Editing an antibody against a glyoxalase-like protein

The surface this antibody covers belongs to a glyoxalase-like domain-containing protein from Propionibacteriales. It combines largely hydrophobic strand residues with loops and short helical stretches that carry many charged side chains. The binder is an Fv, a pair of heavy and light variable domains. Every structure here is a model, and every effect on binding comes from a calculation on the interface, with no experiment behind it.

Target sequence: MVKIAAVCLHGEDWRRGARFWAEALGYAPHPEAEDVLVPPDGDGPFLAVYGDATHLDLSTSGPEEQQAEIARLESIGAERVPDWPYPKGADFVVMRDPVGNLFCVLDHD

Starting design: VH: QVQLKESGPGLVAPSQSLSITCTVSGFSLTFFRLNWVRQPPGKGLEWLGMIGRYGQVSYNSALKSRLSISKDNSKSQVFLKMNSLHTDDTARYYCARLAYGGLDYWGQGTTLTVSS VL: DIQMTQSPASLSASVGETVTITCRASGNINDYLAWYQQKQGKSPQLLVYYASNLADGVPSRFSGSGSGTQYSLKINSLQPEDFGSYYCQHHFRLPYTFGGGTKLEIK

Here is the predicted structure of the unmutated complex.
């Protein structure tokens, strides 16, 4: 079963965005990656504030679960985004929910 | 073109700390996990650790008390720190990108010599 | 932690021969296994991913096989550029570990 690993936000001025969301949510920058905000108790998903497009990242335990979950999500109305410009070697799959919201299915946590 | 390049101090005294920077281009650290691997002279490859998309780190179990990995996604840089260096830490240090099914791009490596 | 036992540690062979290198994992790794080639003085290069898929640009004389805990790399009709060191590595669960390596030398 997939889990929300992160909510990913688009932002050119990511440092300003990080300050806003850290204050708004009571989150703190991850000490190893400052553009990722983490909840104080580890509850809930990460908030990533540097990136190209707003989307959800869904985690799995590896490529076998990833493929099984993609098939299951398709059976309930998700679609792979056709011709999405994957970088070579990508281990994630870009999809849309039935109403067009963008998300990624990862092959590891 | 995907490229990774390690930059480090070359020579360090025992008990000091190592800092190496991996600078990447041609891909985003928000899409790919980054691994550190070392190779002592004449020996095999040893996995040191990985930093994930969200800053999550994992380390070689034998070395974890001395290792620290961090990154700056916006600068396309990953950092390796190793404390309390021993002469046994003399090796070539590589960063490598974890892609679908393996480490598909490697840096040229940087040599660390730990000597008085 | 899953350990990888690679054999043989060294191997001498002539151009045109076929050789096989093996890796055994201490637990099931579900085909999450890669093979790397490292030529003298160079960085490792990915040869095979997910046990049996050739990386881009790798000649078809290389093939990977196996499942569970037992995996093999086969090199048919050895060429001069194939001599060097070979490593397996699993990516099933952290920490990721390498096999001890195989040095393939010209007989």
């Amino acid at each position: 079963m997939v889990k929300i690993a992160a909510v990913c936000l688009h932002g050119e001025d990511w440092r300003r965005g990080a300050r806003f969301w850290a204050e708004a949510l009571g989150y703190a920058p991850h000490p190893e990656a400052e553009d990722v905000l983490v909840p104080p108790d580890g509850d809930g998903p990460f908030l990533a504030v540097y990136g190209d497009a707003t989307h959800l990242d869904l985690s799995t335990s590896g490529p076998e679960e990833q493929q099984a979950e993609i098939a299951r999500l398709e059976s309930i109305g998700a679609e792979r985004v056709p011709d999405w410009p994957y970088p070579k070697g990508a281990d994630f799959v870009v999809m849309r929910d039935p109403v067009g919201n963008l998300f990624c299915v990862l092959d590891h946590d | 073109q995907v490229q990774l390049k390690e930059s480090g101090p070359g020579l360090v005294a025992p008990s000091q700390s190592l800092s190496i920077t991996c600078t990447v281009s041609g891909f985003s650290l928000t899409f790919f996990r980054l691994n550190w691997v070392r190779q002592p002279p004449g020996k095999g490859l040893e996995w040191l650790g990985m930093i994930g998309r969200y800053g999550q780190v994992s380390y070689n179990s034998a070395l974890k008390s001395r290792l620290s990995i961090s990154k700056d996604n916006s600068k396309s840089q990953v950092f390796l720190k190793m404390n309390s260096l021993h002469t046994d830490d003399t090796a070539r240090y590589y960063c490598a990108r974890l892609a679908y099914g393996g480490l598909d791009y490697w840096g040229q490596g940087t040599t660390l010599t730990v000597s008085s | 932690d899953i350990q990888m036992t690679q054999s043989p540690a060294s191997l001498s062979a002539s151009v045109g021969e076929t050789v096989t290198i093996t890796c055994r994992a201490s637990g099931n790794i579900n085909d999450y296994l890669a093979w790397y080639q490292q030529k003298q003085g160079k960085s490792p290069q990915l040869l095979v991913y997910y046990a049996s898929n050739l990386a881009d640009g790798v000649p078809s004389r290389f093939s990977g096989s196996g499942s569970g805990t037992q995996y093999s790399l086969k090199i048919n009709s050895l060429q001069p550029e194939d001599f060097g060191s070979y490593y397996c590595q699993h990516h099933f669960r952290l920490p990721y570990t390498f096999g001890g390596g195989t040095k393939l030398e010209i007989k």

Binder residues carry H: or L: for the heavy or light chain, and target residues have no prefix. Numbering runs sequentially along each chain, without an antibody scheme.

At the start, the heavy chain supplies most of the interface, through its three complementarity-determining loops (CDRs) and a stretch of framework, while the light chain reaches P63 and K88. Each design is compared with the baseline, the best design so far, which is initially the starting sequence.

The first edit, H:Y100R in CDR-H3, makes predicted binding stronger and joins the baseline. Tyrosine and arginine both lie against D91 and make a main-chain hydrogen bond with the backbone of G89, so the contacts do not explain the gain. A positive charge may suit the acidic surroundings, although no new salt bridge appears.

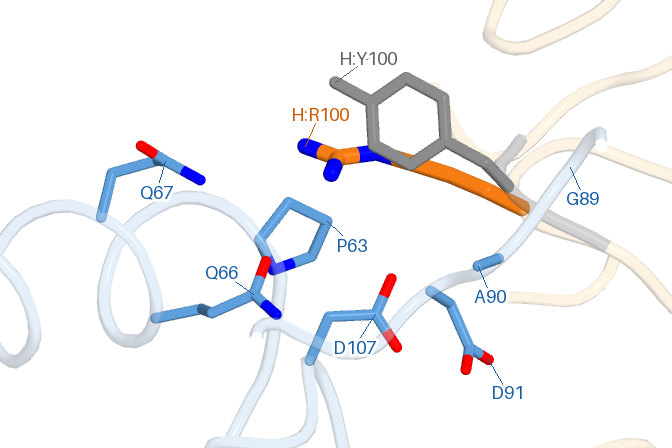
H:Y100R near G89, A90 and D91, with the old side chain in gray, the new one in orange and target residues in blue. Throughout, dashed lines are the polar contacts of just the one model drawn; only those that persist from model to model count as bonds in the text.

With H:Y54M in CDR-H2, predicted binding is far weaker, and the baseline stands. The tyrosine rests against strand residues A5, A6, F46 and D57, and hydrogen-bonds to D57. Methionine is hydrophobic but has neither a flat ring nor a hydroxyl, which may be why it substitutes poorly. The variant cannot be placed reliably on the target, so its own contacts are unknown.

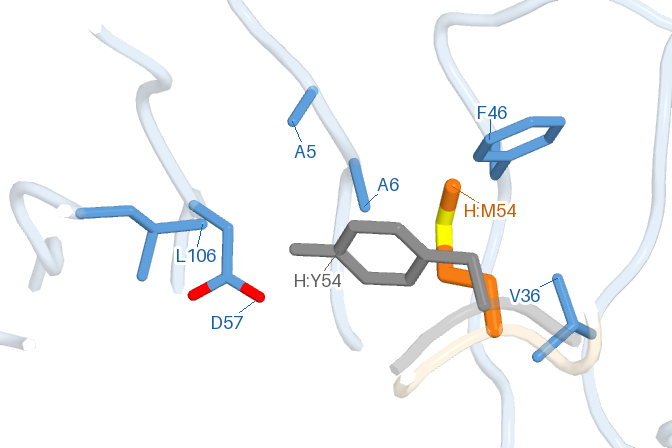
H:Y54M laid onto the baseline pose, among A5, A6, V36, F46 and D57.

H:Y54V also weakens predicted binding greatly and is dropped. Again there is no dependable model of the complex. Valine is short and branched, so it probably cannot span the patch that tyrosine covers, and its side chain cannot hydrogen-bond to D57.

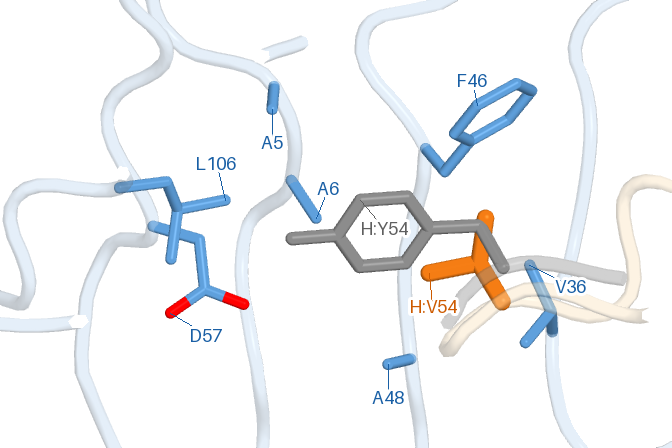
H:Y54V overlaid on the baseline pose, with A5, A6, F46, A48 and D57.

The design carrying H:I51K, also in CDR-H2, is predicted to bind much more weakly and is set aside. The isoleucine lies against E32, so a lysine might seem to offer a salt bridge, but no trustworthy bound arrangement emerges. Isoleucine may help support its own loop, a job for which a charged side chain is poorly suited.

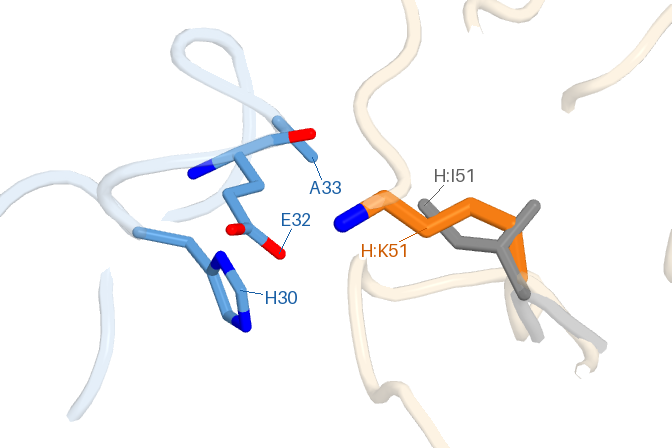
H:I51K beside target residues H30, E32 and A33.

H:D104N in CDR-H3 leaves predicted binding far weaker, so the aspartate stays. It only grazes K88 and G89, and the variant's placement is uncertain, so direct contacts do not account for the loss. Since asparagine keeps the size and removes the charge, that charge may matter for the loop's shape or for attraction to K88.

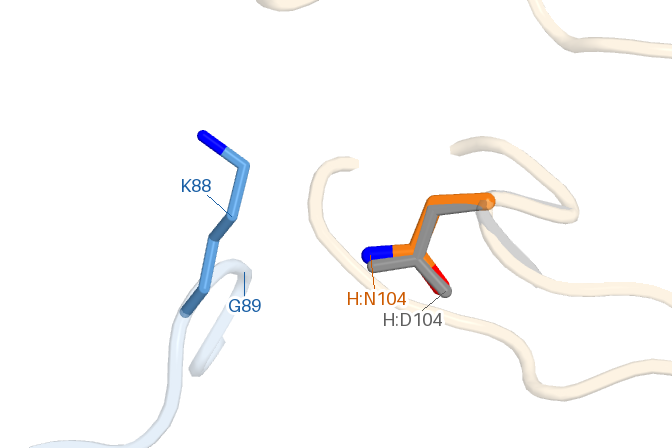
H:D104N superimposed on the baseline pose, near K88 and G89.

The next design pairs H:R97H in CDR-H3 with L:Y32D in CDR-L1. Predicted binding is much weaker, and neither edit is kept. In the baseline, H:R97 hydrogen-bonds to the backbone of K88 and L:Y32 leans on P63. Histidine may be too short for that bond, and aspartate may be repelled by nearby acidic residues. With both changed and no reliable structure, the loss cannot be assigned to either.

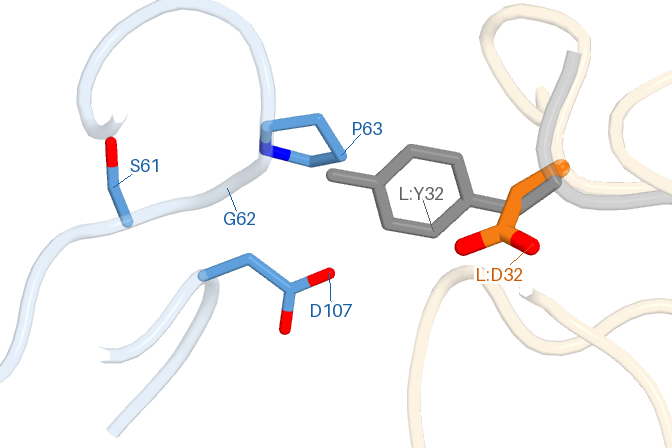
L:Y32D laid onto the baseline pose, beside G62, P63 and D107.

Predicted binding becomes far weaker with H:R33S in CDR-H1, which is discarded. The arginine forms a salt bridge with D91, and it both touches and hydrogen-bonds to the target's H108. The variant yields no credible complex, but a small, neutral serine presumably cannot replace that reach or charge.

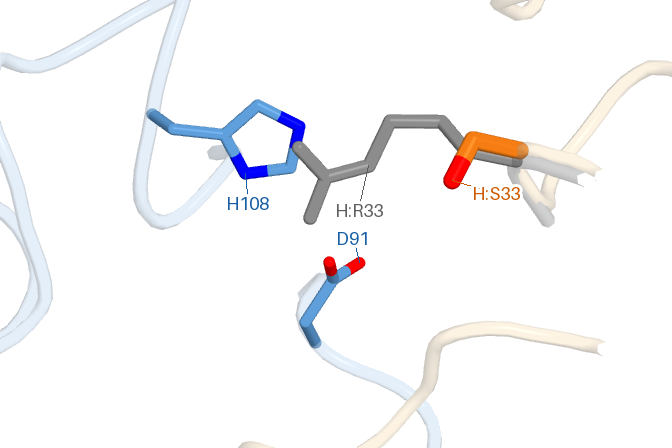
H:R33S overlaid on the baseline pose, with target residues D91 and H108.

H:Y54R gives much weaker predicted binding, leaving the baseline unchanged. Arginine could in principle pair with D57, the tyrosine's hydrogen-bond partner, yet the modelling finds no convincing way for this variant to sit. A flexible, charged side chain is probably a poor match for the nonpolar surface of A5, A6 and F46.

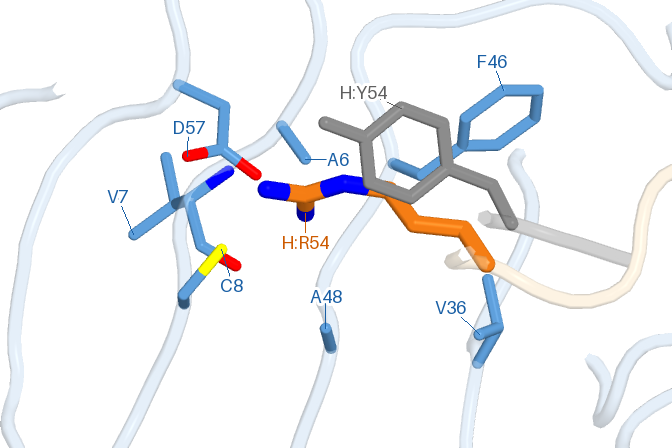
H:Y54R superimposed on the baseline pose, among A6, V36, F46, A48 and D57.

Together, H:R33K and H:R100S weaken predicted binding, and both arginines are retained. H:K33 loses the salt bridge to D91 and only brushes the target's H108, whereas H:S100 keeps the backbone bond to G89 and the contact with D91. This suggests that positive charge alone is not enough at H:33. However, the design also removes the arginine that helped at H:100, so either edit may contribute.

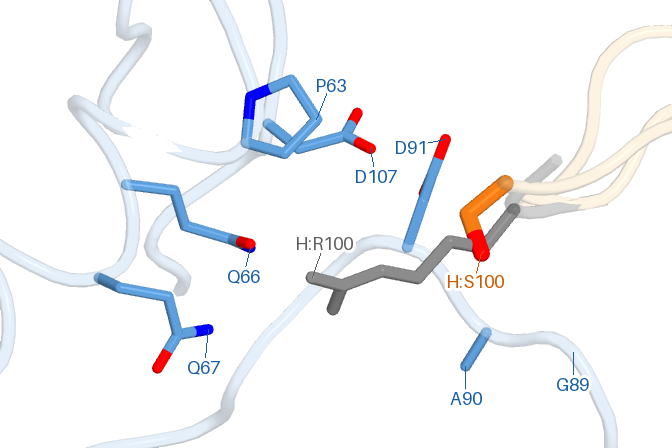
H:R100S with G89, A90, D91 and D107.

For L:D56G in CDR-L2, predicted binding is far weaker, and the edit is rejected. The aspartate lies against K88 and forms a salt bridge with it. Glycine has no side chain to do this and may also loosen the loop. Both explanations are inferences, because the variant's position on the target is unresolved.

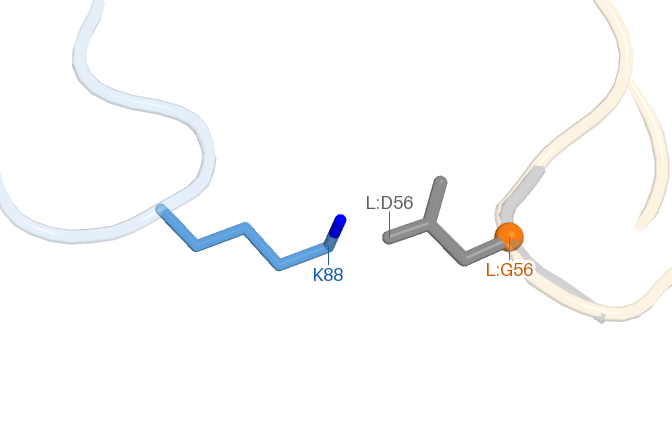
L:D56G laid onto the baseline pose, next to K88.

L:Y32R strengthens predicted binding and enters the baseline alongside H:Y100R. The arginine preserves the tyrosine's contact with P63 and adds a salt bridge to E64, in the same helix. Elsewhere, H:R53 gains a hydrogen bond to the target's H108. The new charge pair is a likely reason for the gain, and the earlier loss with aspartate here is consistent with it, though that edit was not made alone.

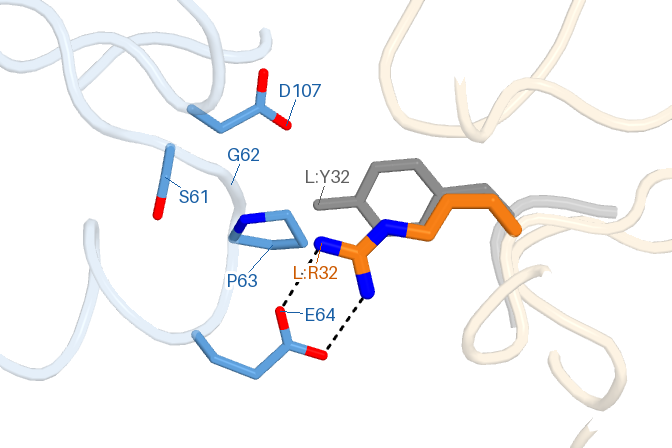
L:Y32R beside G62, P63, E64 and D107.

With L:Y50K in CDR-L2, predicted binding is weaker, so the tyrosine remains. Its ring sits against P63 and it hydrogen-bonds to D107, while lysine loses that bond and hardly reaches P63. Even beside an acidic residue, a positive charge apparently does not make up for a well-placed ring and hydroxyl.

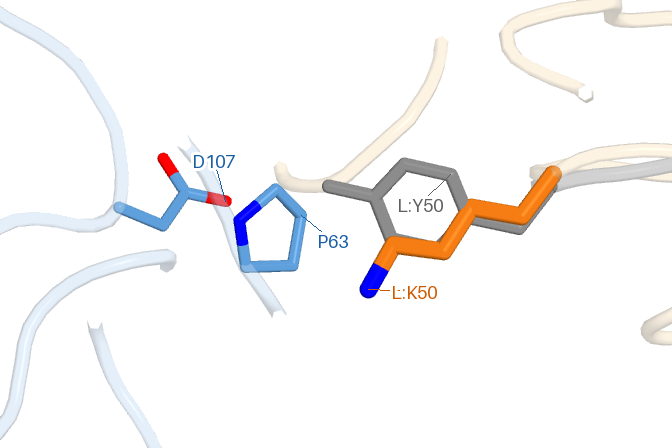
L:Y50K with P63 and D107.

Combining H:F31Q in CDR-H1 with L:R93K in CDR-L3 yields stronger predicted binding, and both edits pass into the baseline. Glutamine touches F92 as phenylalanine does, and neither residue at L:93 has a persistent target contact. The contacts leave the gain unexplained, and neither edit can be credited separately.

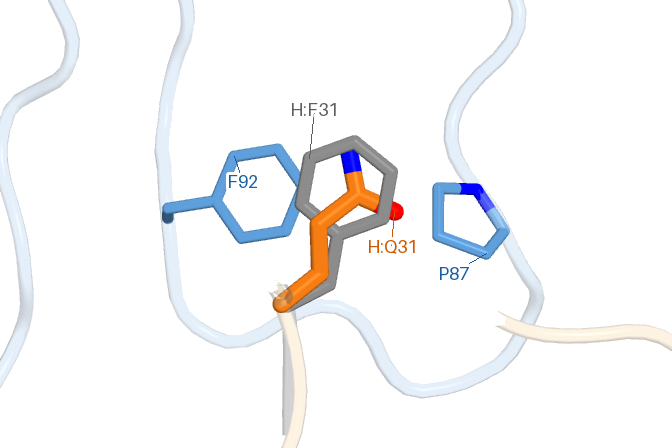
H:F31Q near P87 and F92.

H:Y105F in CDR-H3 leaves predicted binding about the same and is not adopted. Tyrosine skims K88, while phenylalanine, which lacks the hydroxyl, settles more fully against it. The closer contact seems to bring little net benefit.

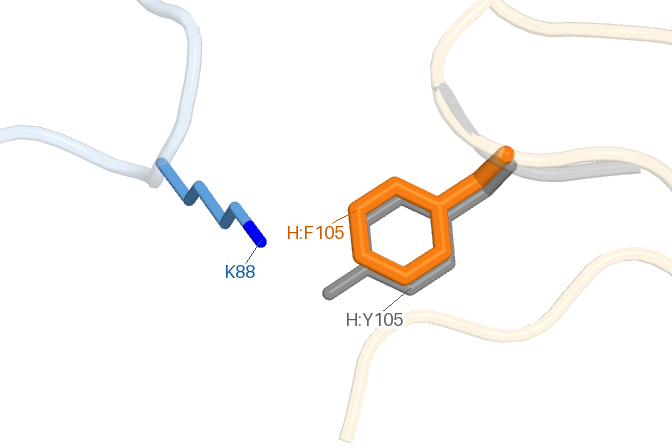
H:Y105F next to K88.

The edit H:Y54S makes predicted binding weaker, and the baseline holds. Serine keeps a contact with F46 but gives up A5, A6, V36 and the hydrogen bond to D57. Its neighbours adjust: H:R53 forms a salt bridge with D57, and H:Q56 meets F46. A small side chain may leave room for this partial compensation, which could explain a milder loss than with methionine, valine or arginine, although those were compared with an earlier baseline.

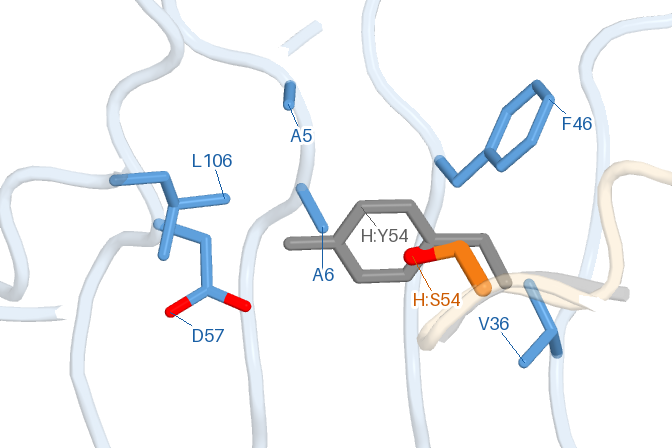
H:Y54S among A5, A6, V36, F46, D57 and L106.

The best design overall carries H:F31Q, H:Y100R, L:Y32R and L:R93K. Its predicted binding is far stronger than that of the starting design, and its interface is modelled with confidence.

Final design: VH: QVQLKESGPGLVAPSQSLSITCTVSGFSLTQFRLNWVRQPPGKGLEWLGMIGRYGQVSYNSALKSRLSISKDNSKSQVFLKMNSLHTDDTARYYCARLARGGLDYWGQGTTLTVSS VL: DIQMTQSPASLSASVGETVTITCRASGNINDRLAWYQQKQGKSPQLLVYYASNLADGVPSRFSGSGSGTQYSLKINSLQPEDFGSYYCQHHFKLPYTFGGGTKLEIK

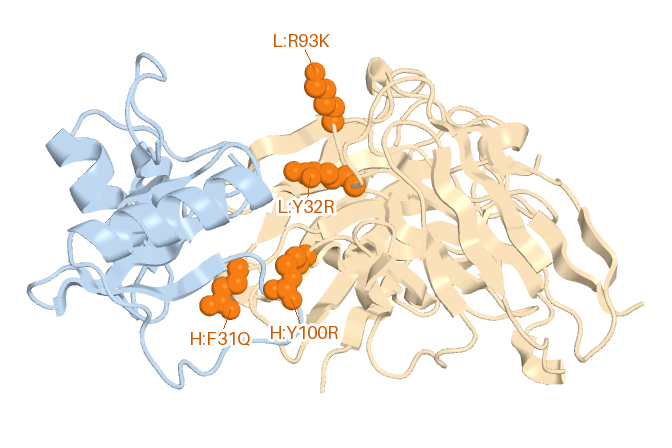
The whole final complex, with the target in pale blue, the binder in pale orange and side chains that differ from the start as orange spheres.

Against this target, the predictions favor tyrosine where a nonpolar surface adjoins a hydrogen-bond acceptor. H:Y54 covers A5, A6, V36 and F46 while bonding to D57, and L:Y50 meets P63 while bonding to D107. They also favor specific charge pairs: H:R33 with D91, L:R32 with E64 and L:D56 with K88. Arginine is preferred at H:100, near D91, and H:Q31 and L:K93 are supported only as a pair.

Other contacts persist in the model without being tested by edits. H:R53 pairs with D91, H:F32 covers P87, G89 and A90, and the framework from H:S70 to H:S74 runs along W14, R15, E32, D35 and the target's Y50.

The predictions argue against replacing either key tyrosine, shortening H:R33, or removing the charge at L:D56 or H:D104. More tentatively, they favor keeping H:R97 and avoiding an acid at L:32. They also discourage adding positive charge merely because an acidic residue is close, as H:I51K, H:Y54R and L:Y50K show. Where a new positive charge improves predicted binding, it preserves the contacts of the residue it replaces.